User: Which surface does this minibinder cover on its target, a sensor histidine kinase from Anaerotignum lactatifermentans?

Target: MESLLSFARLSPTEIGEAELKASVQMILQLQMPLFHHKQITVEFNCTEPVWVCCTQEGLKKIFINLFTNAMDAMEAVKDRQKKIRISVMLTENFAVVEVEDNGKGMKAEEKERIFNPFYTTKSTGTGLGLYLVYQQLEEVGGSIQVYSEEGQGTLFRVMLPLKKVWGNDNV

Starting binder: MPDVFLNVGDVGFYIPGEDFPDPRLRRELVRAARGAPSLDDPRLRRLLRRAARLYGEEPPFVLSVDPEEFRRVLAAP

The two are predicted to dock like this:
């Protein structure tokens, strides 16, 4: 029996598109008051404009939640400059976006649960932000991975499908 | 070069990377901003004045201050 329990996925024409470099630049500028308030520095490495199969609203949902997670992870850090680094690399079919913080990091048990719905109801009222990122990425055919060790910060790797140019008839 | 967001005293300073029109001025601004304890730093102020003369009302960077405070910083001796 082939189950219909798999996640719903948008068709290629329903997914929409956005230019990743400009979208992240705009999101970073919107977040400036929070970065300043929390004394966080940011670096964003993206050399060229890149079109991805995700709307600008979808990119906001992804990156605002990742930045919020990074800021929360650095909240208690006192012994170093709080920093977020964002880097974009391209593969044949994906833009690979890495969001790294130098915060508290995570234990192995936490990493196994951070993308699950309802994994914790700690003091954060926003408890499901990473689950929403996971859902958004599933809808567009992307993915997210986490790399973290306690005391050493966290790196989230997001894969966004590239918008293929040659599929256009404007030869 | 990366876009950078830096804190200069109590002011946030966003400097684009490759979208900044003058890469030499950009390099000097980033270097000065990283070393400056505030916007009152003489080297940073001179570079901000130079950018204001070159770009007027559309500077290629963003500061987290209101425009009146920024004009006051540029006008100070």
């Amino acid at each position: 029996m082939e189950s219909l329990l798999s996640f719903a996925r948008l068709s290629p024409t329903e997914i929409g598109e956005a230019e990743l470099k400009a979208s992240v630049q705009m999101i970073l500028q919107l977040q400036m008051p929070l970065f300043h308030h929390k004394q966080i520095t940011v670096e964003f490495n993206c050399t060229e404009p890149v079109w991805v199969c995700c709307t600008q609203e979808g990119l906001k949902k992804i990156f605002i939640n990742l930045f919020t997670n990074a800021m929360d992870a650095m909240e208690a850090v006192k012994d170093r400059q709080k920093k977020i680094r964002i880097s974009v690399m391209l593969t044949e079919n994906f833009a690979v976006v890495e969001v790294e913080d130098n915060g508290k990091g995570m234990k192995a048990e936490e990493k196994e649960r951070i993308f699950n719905p309802f994994y914790t109801t700690k003091s954060t009222g926003t408890g499901l932000g990473l689950y929403l990122v996971y859902q958004q990425l599933e809808e567009v055919g992307g993915s997210i991975q986490v790399y973290s060790e306690e005391g050493q910060g966290t790196l989230f790797r997001v894969m966004l499908p590239l918008k293929k140019v040659w599929g256009n008839d404007n030869v | 070069m990366p876009d950078v967001f830096l804190n200069v005293g109590d002011v946030g300073f966003y400097i684009p990377g490759e979208d900044f029109p003058d890469p030499r001025l950009r390099r000097e601004l980033v270097r000065a901003a990283r070393g400056a304890p505030s916007l009152d730093d003489p080297r940073l102020r001179r570079l901000l004045r130079r950018a204001a003369r070159l770009y007027g009302e559309e500077p290629p960077f963003v500061l987290s201050v209101d425009p009146e405070e920024f004009r006051r910083v540029l006008a100070a001796p």

Reply: It covers a helical face, including target Q25, M32 and H36, and pairs its first strand with the neighboring target strand at V42 and F44. All structures and outcomes here are computed, not measured. Mutated residues are always the binder's, and their contact partners the target's.

User: D3 hydrogen-bonds to Q25 and pairs with F44, N7 hydrogen-bonds to H36 and I40, and Y14 rests against L28, Q29 and M32. Is the effect of D3->S, N7->T and Y14->E on affinity positive, negative or null?

Reply: Strongly negative, in the prediction. No reliable bound arrangement emerges, and the mutations' effects can't be separated.

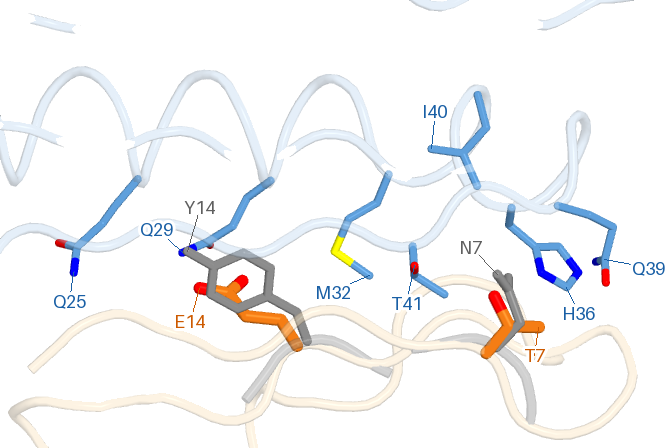
N7->T and Y14->E overlaid on the earlier pose, with old side chains gray, new ones orange, and target residues including M32 and H36 blue. Each close-up shows one of several predicted models, with close polar atoms joined by dashes; the text goes by what most predictions agree on, which may be fewer bonds.

User: E18 only grazes K21 and T47. How would E18->Y with D3->T change the interaction?

Reply: It would be expected to weaken it greatly. The binder's placement becomes uncertain, and either mutation could be responsible.

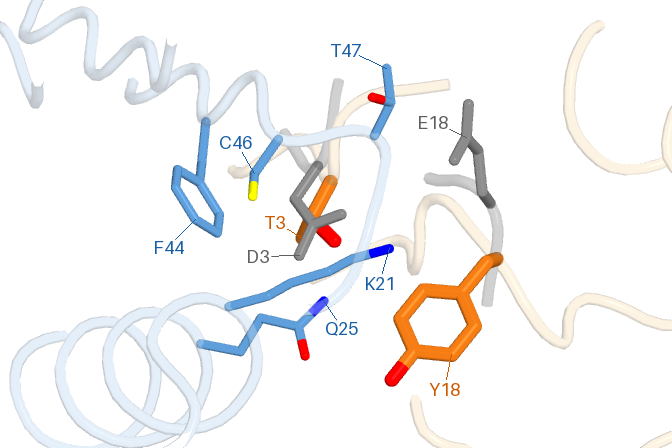
E18->Y and D3->T overlaid on the earlier pose, near target K21, Q25, F44 and T47.

User: So if I introduce only D3->S, at the contact with Q25 and F44, does binding go down?

Reply: Yes, predicted binding drops sharply, leaving no dependable pose. Serine may be too short to replace aspartate's hydrogen bond to Q25.

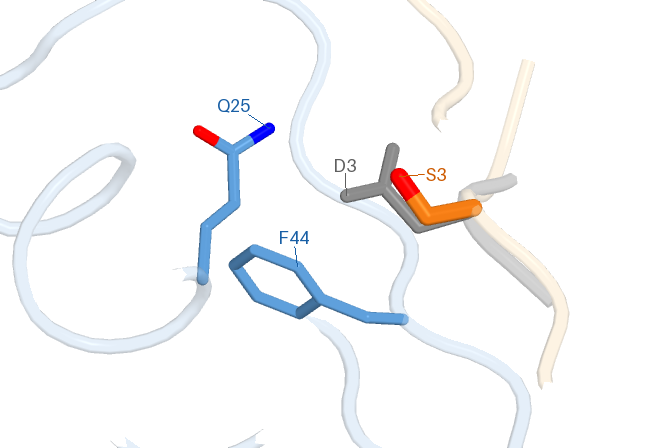
D3->S overlaid on the earlier pose, beside target Q25 and F44.

User: V4 brushes V42 and E43, as E18 does K21 and T47. Is binding lost with V4->L and E18->D?

Reply: No, the prediction is a gain, and this candidate becomes the best design so far. L4 lies against E43, while D18 skims T47. Leucine's longer reach may help, though neither mutation is tested alone.

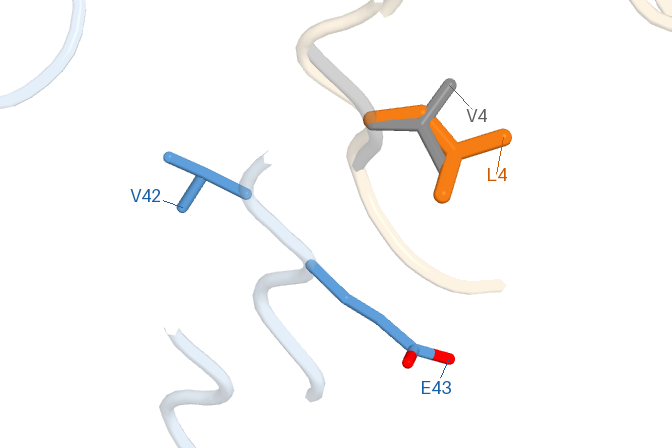
V4->L beside target V42 and E43.

User: Building on that, do D3->E, N7->H and V62->I leave binding unchanged? D3 and N7 hold Q25 and H36, and V62 contacts M32.

Reply: No, modelled binding falls steeply, without a convincing complex. Larger side chains at 3 and 7 might misalign the hydrogen bonds.

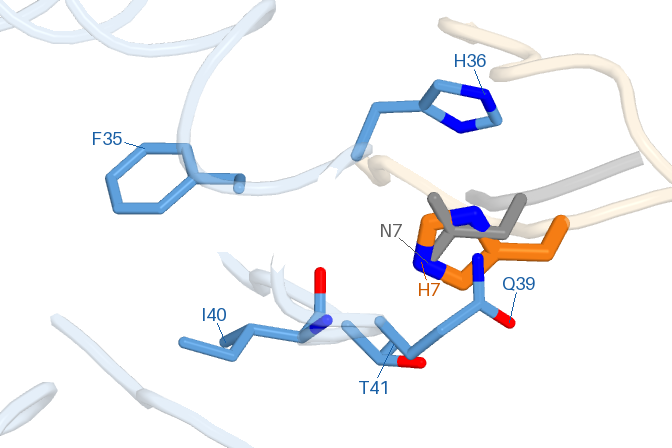
N7->H near target H36, Q39 and I40.

User: F5 nestles among M32, F35, H36 and V42, V11 grazes H36, and D19 forms a salt bridge with K21. What is the effect of F5->D, V11->P and D19->N on affinity?

Reply: Very negative, as computed, with no settled placement. Burying a charge, putting proline in a strand and neutralizing a salt bridge could each hurt.

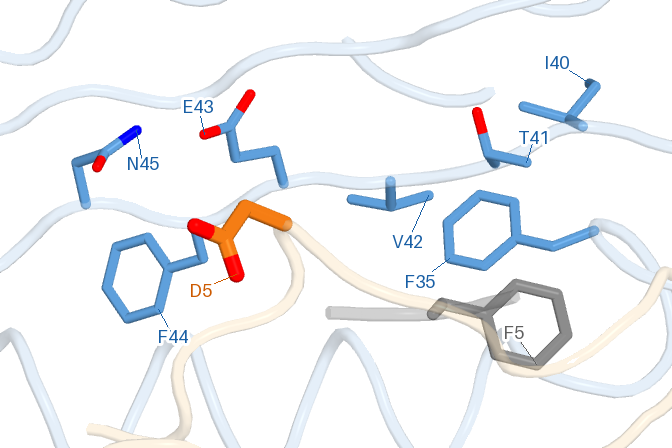
F5->D overlaid on the earlier pose, near target F35 and V42.

User: P2 lightly touches E43, F44 and N45. How would P2->M change the interaction?

Reply: It would weaken it, the prediction says, although methionine sits more snugly against all three. Proline's rigidity may matter more than added contact.

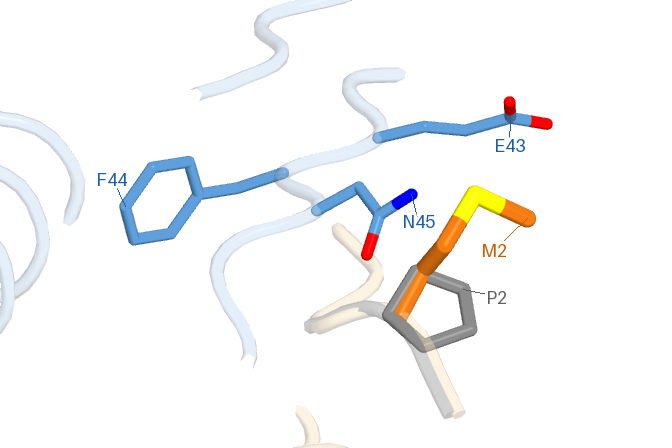
P2->M beside target E43, F44 and N45.

User: N7 bonds to H36 and I40, and S64 skims M32. If I introduce N7->F and S64->N, does binding go down?

Reply: Yes, a large drop is predicted, and the pose is unresolved. Phenylalanine cannot make asparagine's side-chain hydrogen bonds, which may contribute.

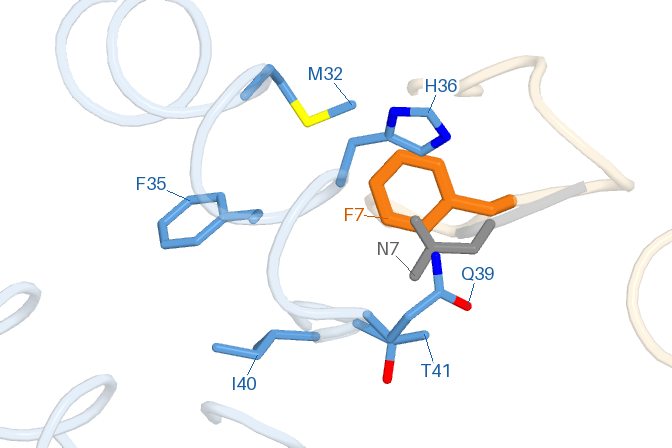
N7->F near target H36, Q39 and I40.

User: D3 and F5 pair with the target strand, and D10's backbone bonds to H36. Is binding lost with D3->I, F5->V and D10->L?

Reply: Yes, computed binding declines severely, with no trustworthy arrangement. Losing D3's polar group and F5's ring plausibly contributes.

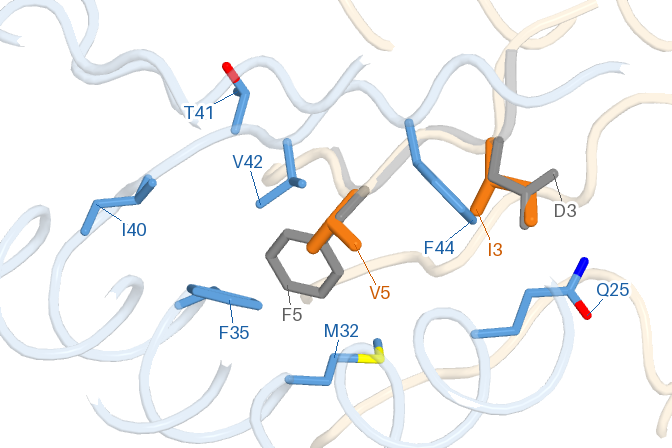
F5->V and D3->I near target Q25, M32, F35 and F44.

User: Does P2->T, at that light contact with E43, F44 and N45, leave binding unchanged?

Reply: No, predicted binding plunges, and the binder can't be placed reliably. This again suggests that proline steadies the start of the pairing strand.

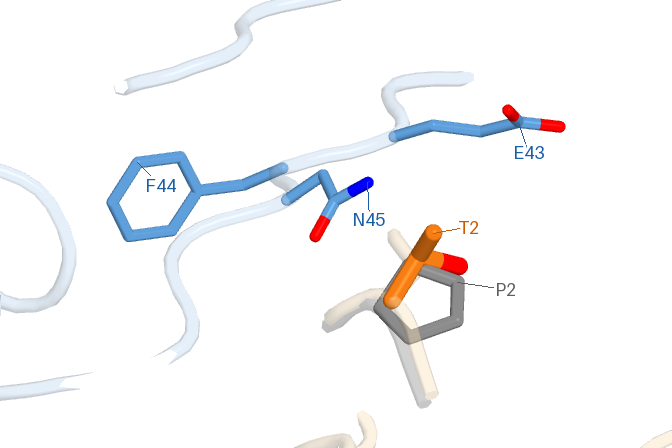
P2->T beside target E43, F44 and N45.

User: V11 hardly reaches H36. Is the effect of V11->A positive, negative or null?

Reply: Positive for predicted affinity, so it is kept. A11 still only grazes H36, but binder L63 now meets target Q29 and M32, and binder V65 meets M32, which binder V62 releases. The smaller side chain may let that loop settle differently.

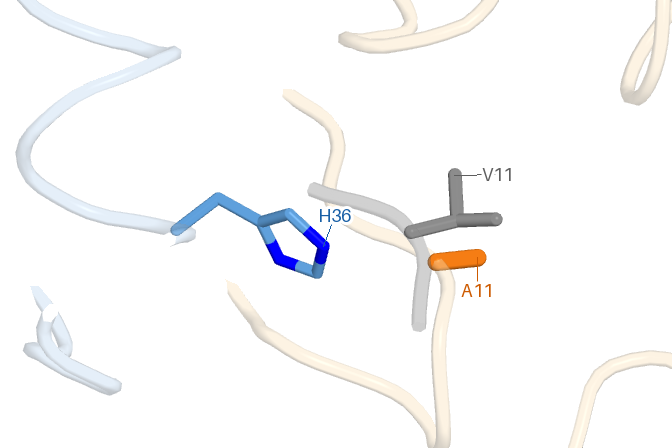
V11->A beside target H36.

User: D18 now brushes C46 and T47, and V62 has no lasting contact. How would D18->S with V62->I change the interaction?

Reply: It would weaken it considerably in the model. S18 hydrogen-bonds to K21 and I62 meets Q29 and M32, but binder L63 loses both and binder Y14 loses L28. The new contacts may be poor replacements.

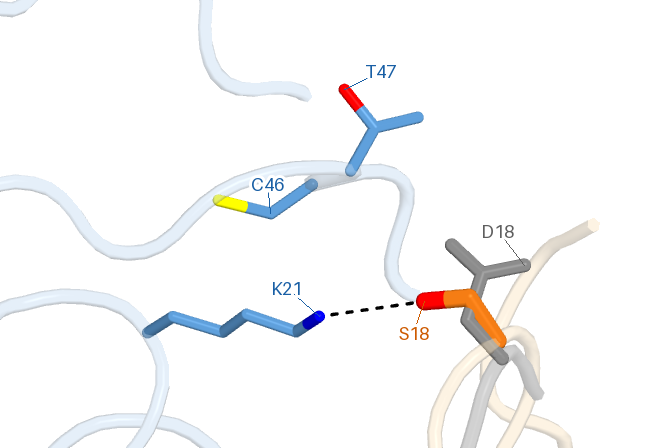
D18->S near target K21, C46 and T47.

User: E57 and V62 make no stable contact, and S64 grazes M32. If I introduce E57->D, V62->I and S64->W, does binding go down?

Reply: No, it is predicted to go up, making this the best design so far. D57 and I62 still lack steady contacts and W64 only skims M32, so the contacts don't explain the gain.

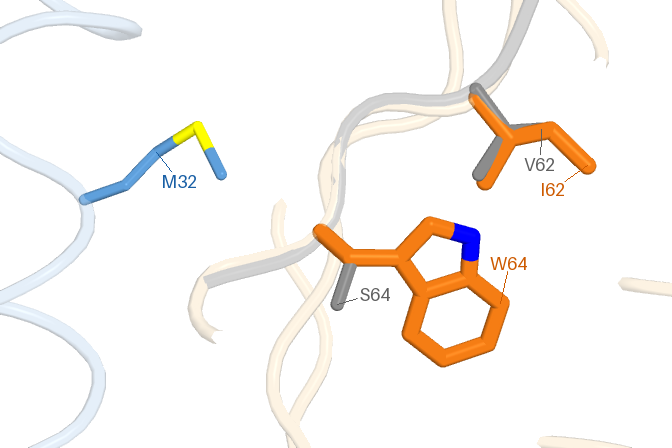
S64->W and V62->I near target M32.

User: D18 just reaches T47. Is binding lost with D18->V?

Reply: Yes, expected binding declines steeply. V18 presses on T47 and binder D19 gains a salt bridge with K21, but binder I62 displaces L63 from target Q29 and M32, and binder P2 loosens from E43. An acidic residue at 18 may help keep the binder seated.

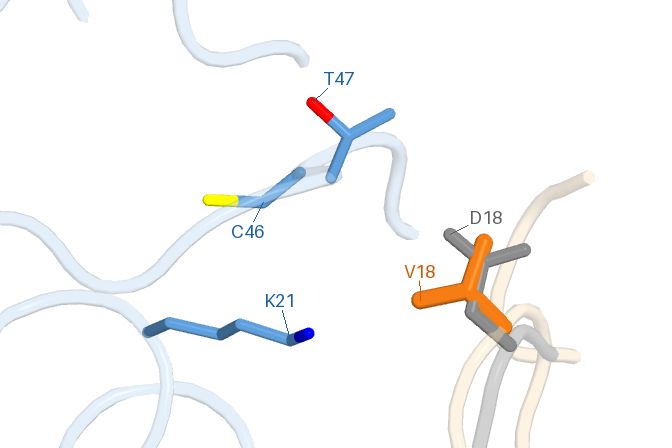
D18->V near target K21, C46 and T47.

User: Do D3->F, F5->L and D18->N leave binding unchanged? D3 bonds to Q25, F5 sits against M32 and F35, and D18 skims T47.

Reply: No, computed binding falls far, with no credible pose. This fits the other D3 replacements, though all three mutations could contribute.

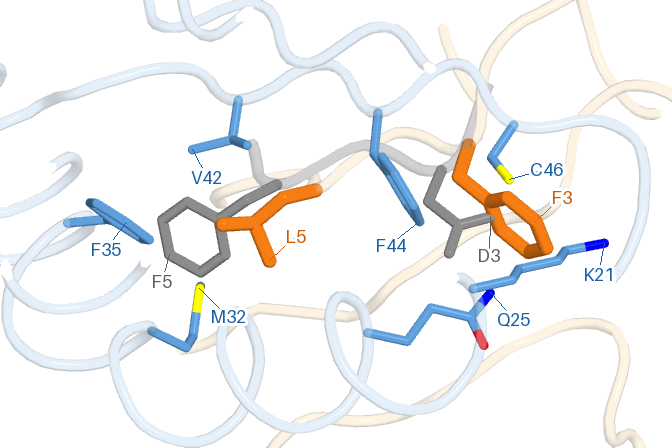
F5->L and D3->F near target Q25, M32, F35 and F44.

User: A11 grazes H36. Is the effect of A11->L positive, negative or null?

Reply: Negative, by prediction. Leucine also only brushes H36. Alanine outperforms both valine and leucine, suggesting that bulk here interferes with the binder's own packing.

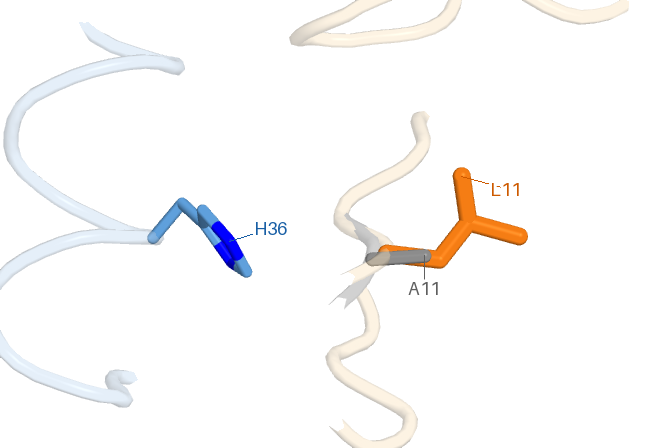
A11->L beside target H36.

User: P2 rests on E43, D18 skims T47, and L63 covers Q29 and M32. How would P2->K, D18->Y and L63->Q change the interaction?

Reply: It would be predicted to weaken it greatly. K2 forms a salt bridge with E43 and touches N45, Y18 grazes Q25, and Q63 keeps only Q29. The bridge apparently cannot offset some combination of lost rigidity, negative charge and nonpolar contact.

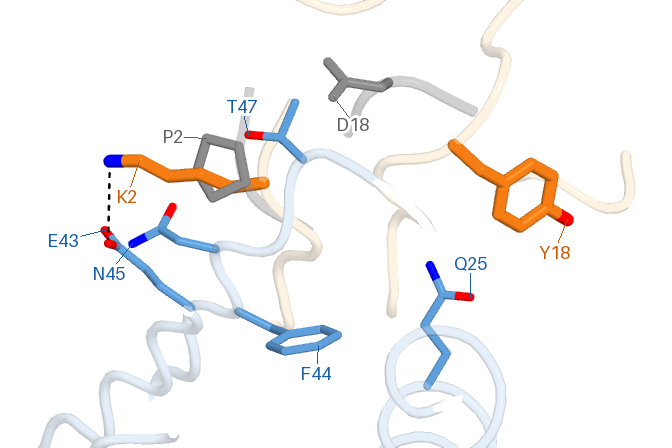
P2->K and D18->Y near target Q25, E43, N45 and T47.

User: Which candidate is best overall, and what does this target want?

Reply: The best carries V4->L, V11->A, E18->D, E57->D, V62->I and S64->W. Its interface is confidently modelled, and its predicted binding is far better than the starting design's.

Final binder: MPDLFLNVGDAGFYIPGDDFPDPRLRRELVRAARGAPSLDDPRLRRLLRRAARLYGDEPPFILWVDPEEFRRVLAAP

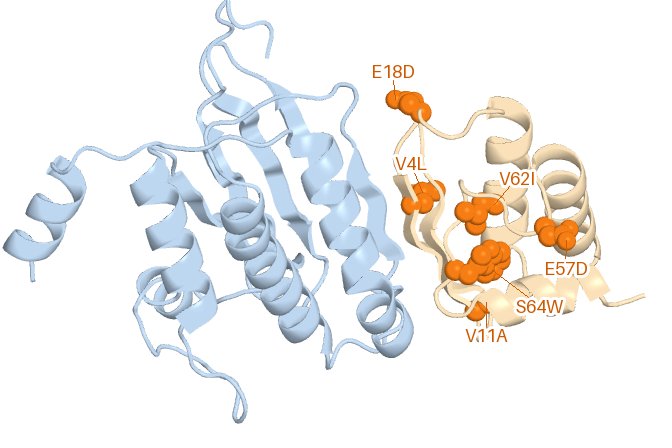
The final complex, with the target pale blue, the binder pale orange and mutated side chains as orange spheres.

The predictions favor a binder strand paired with target V42 and F44. Along it, aspartate at 3 hydrogen-bonds to target Q25, leucine at 4 lies on target E43, phenylalanine at 5 fills the patch around target M32 and F35, and asparagine at 7 bonds to target H36 and the I40 backbone. Binder D10's backbone also holds H36, while binder Y14, L63 and V65 surround target M32 with aromatic and aliphatic side chains.

At the binder's margins, the predictions favor proline at 2, a small residue at 11 and an acidic one at 18. They argue against replacing D3 or pulling L63 off the target helix, even for new contacts elsewhere. Replacing F5 or N7 also looks risky, though that evidence comes only from combined mutations.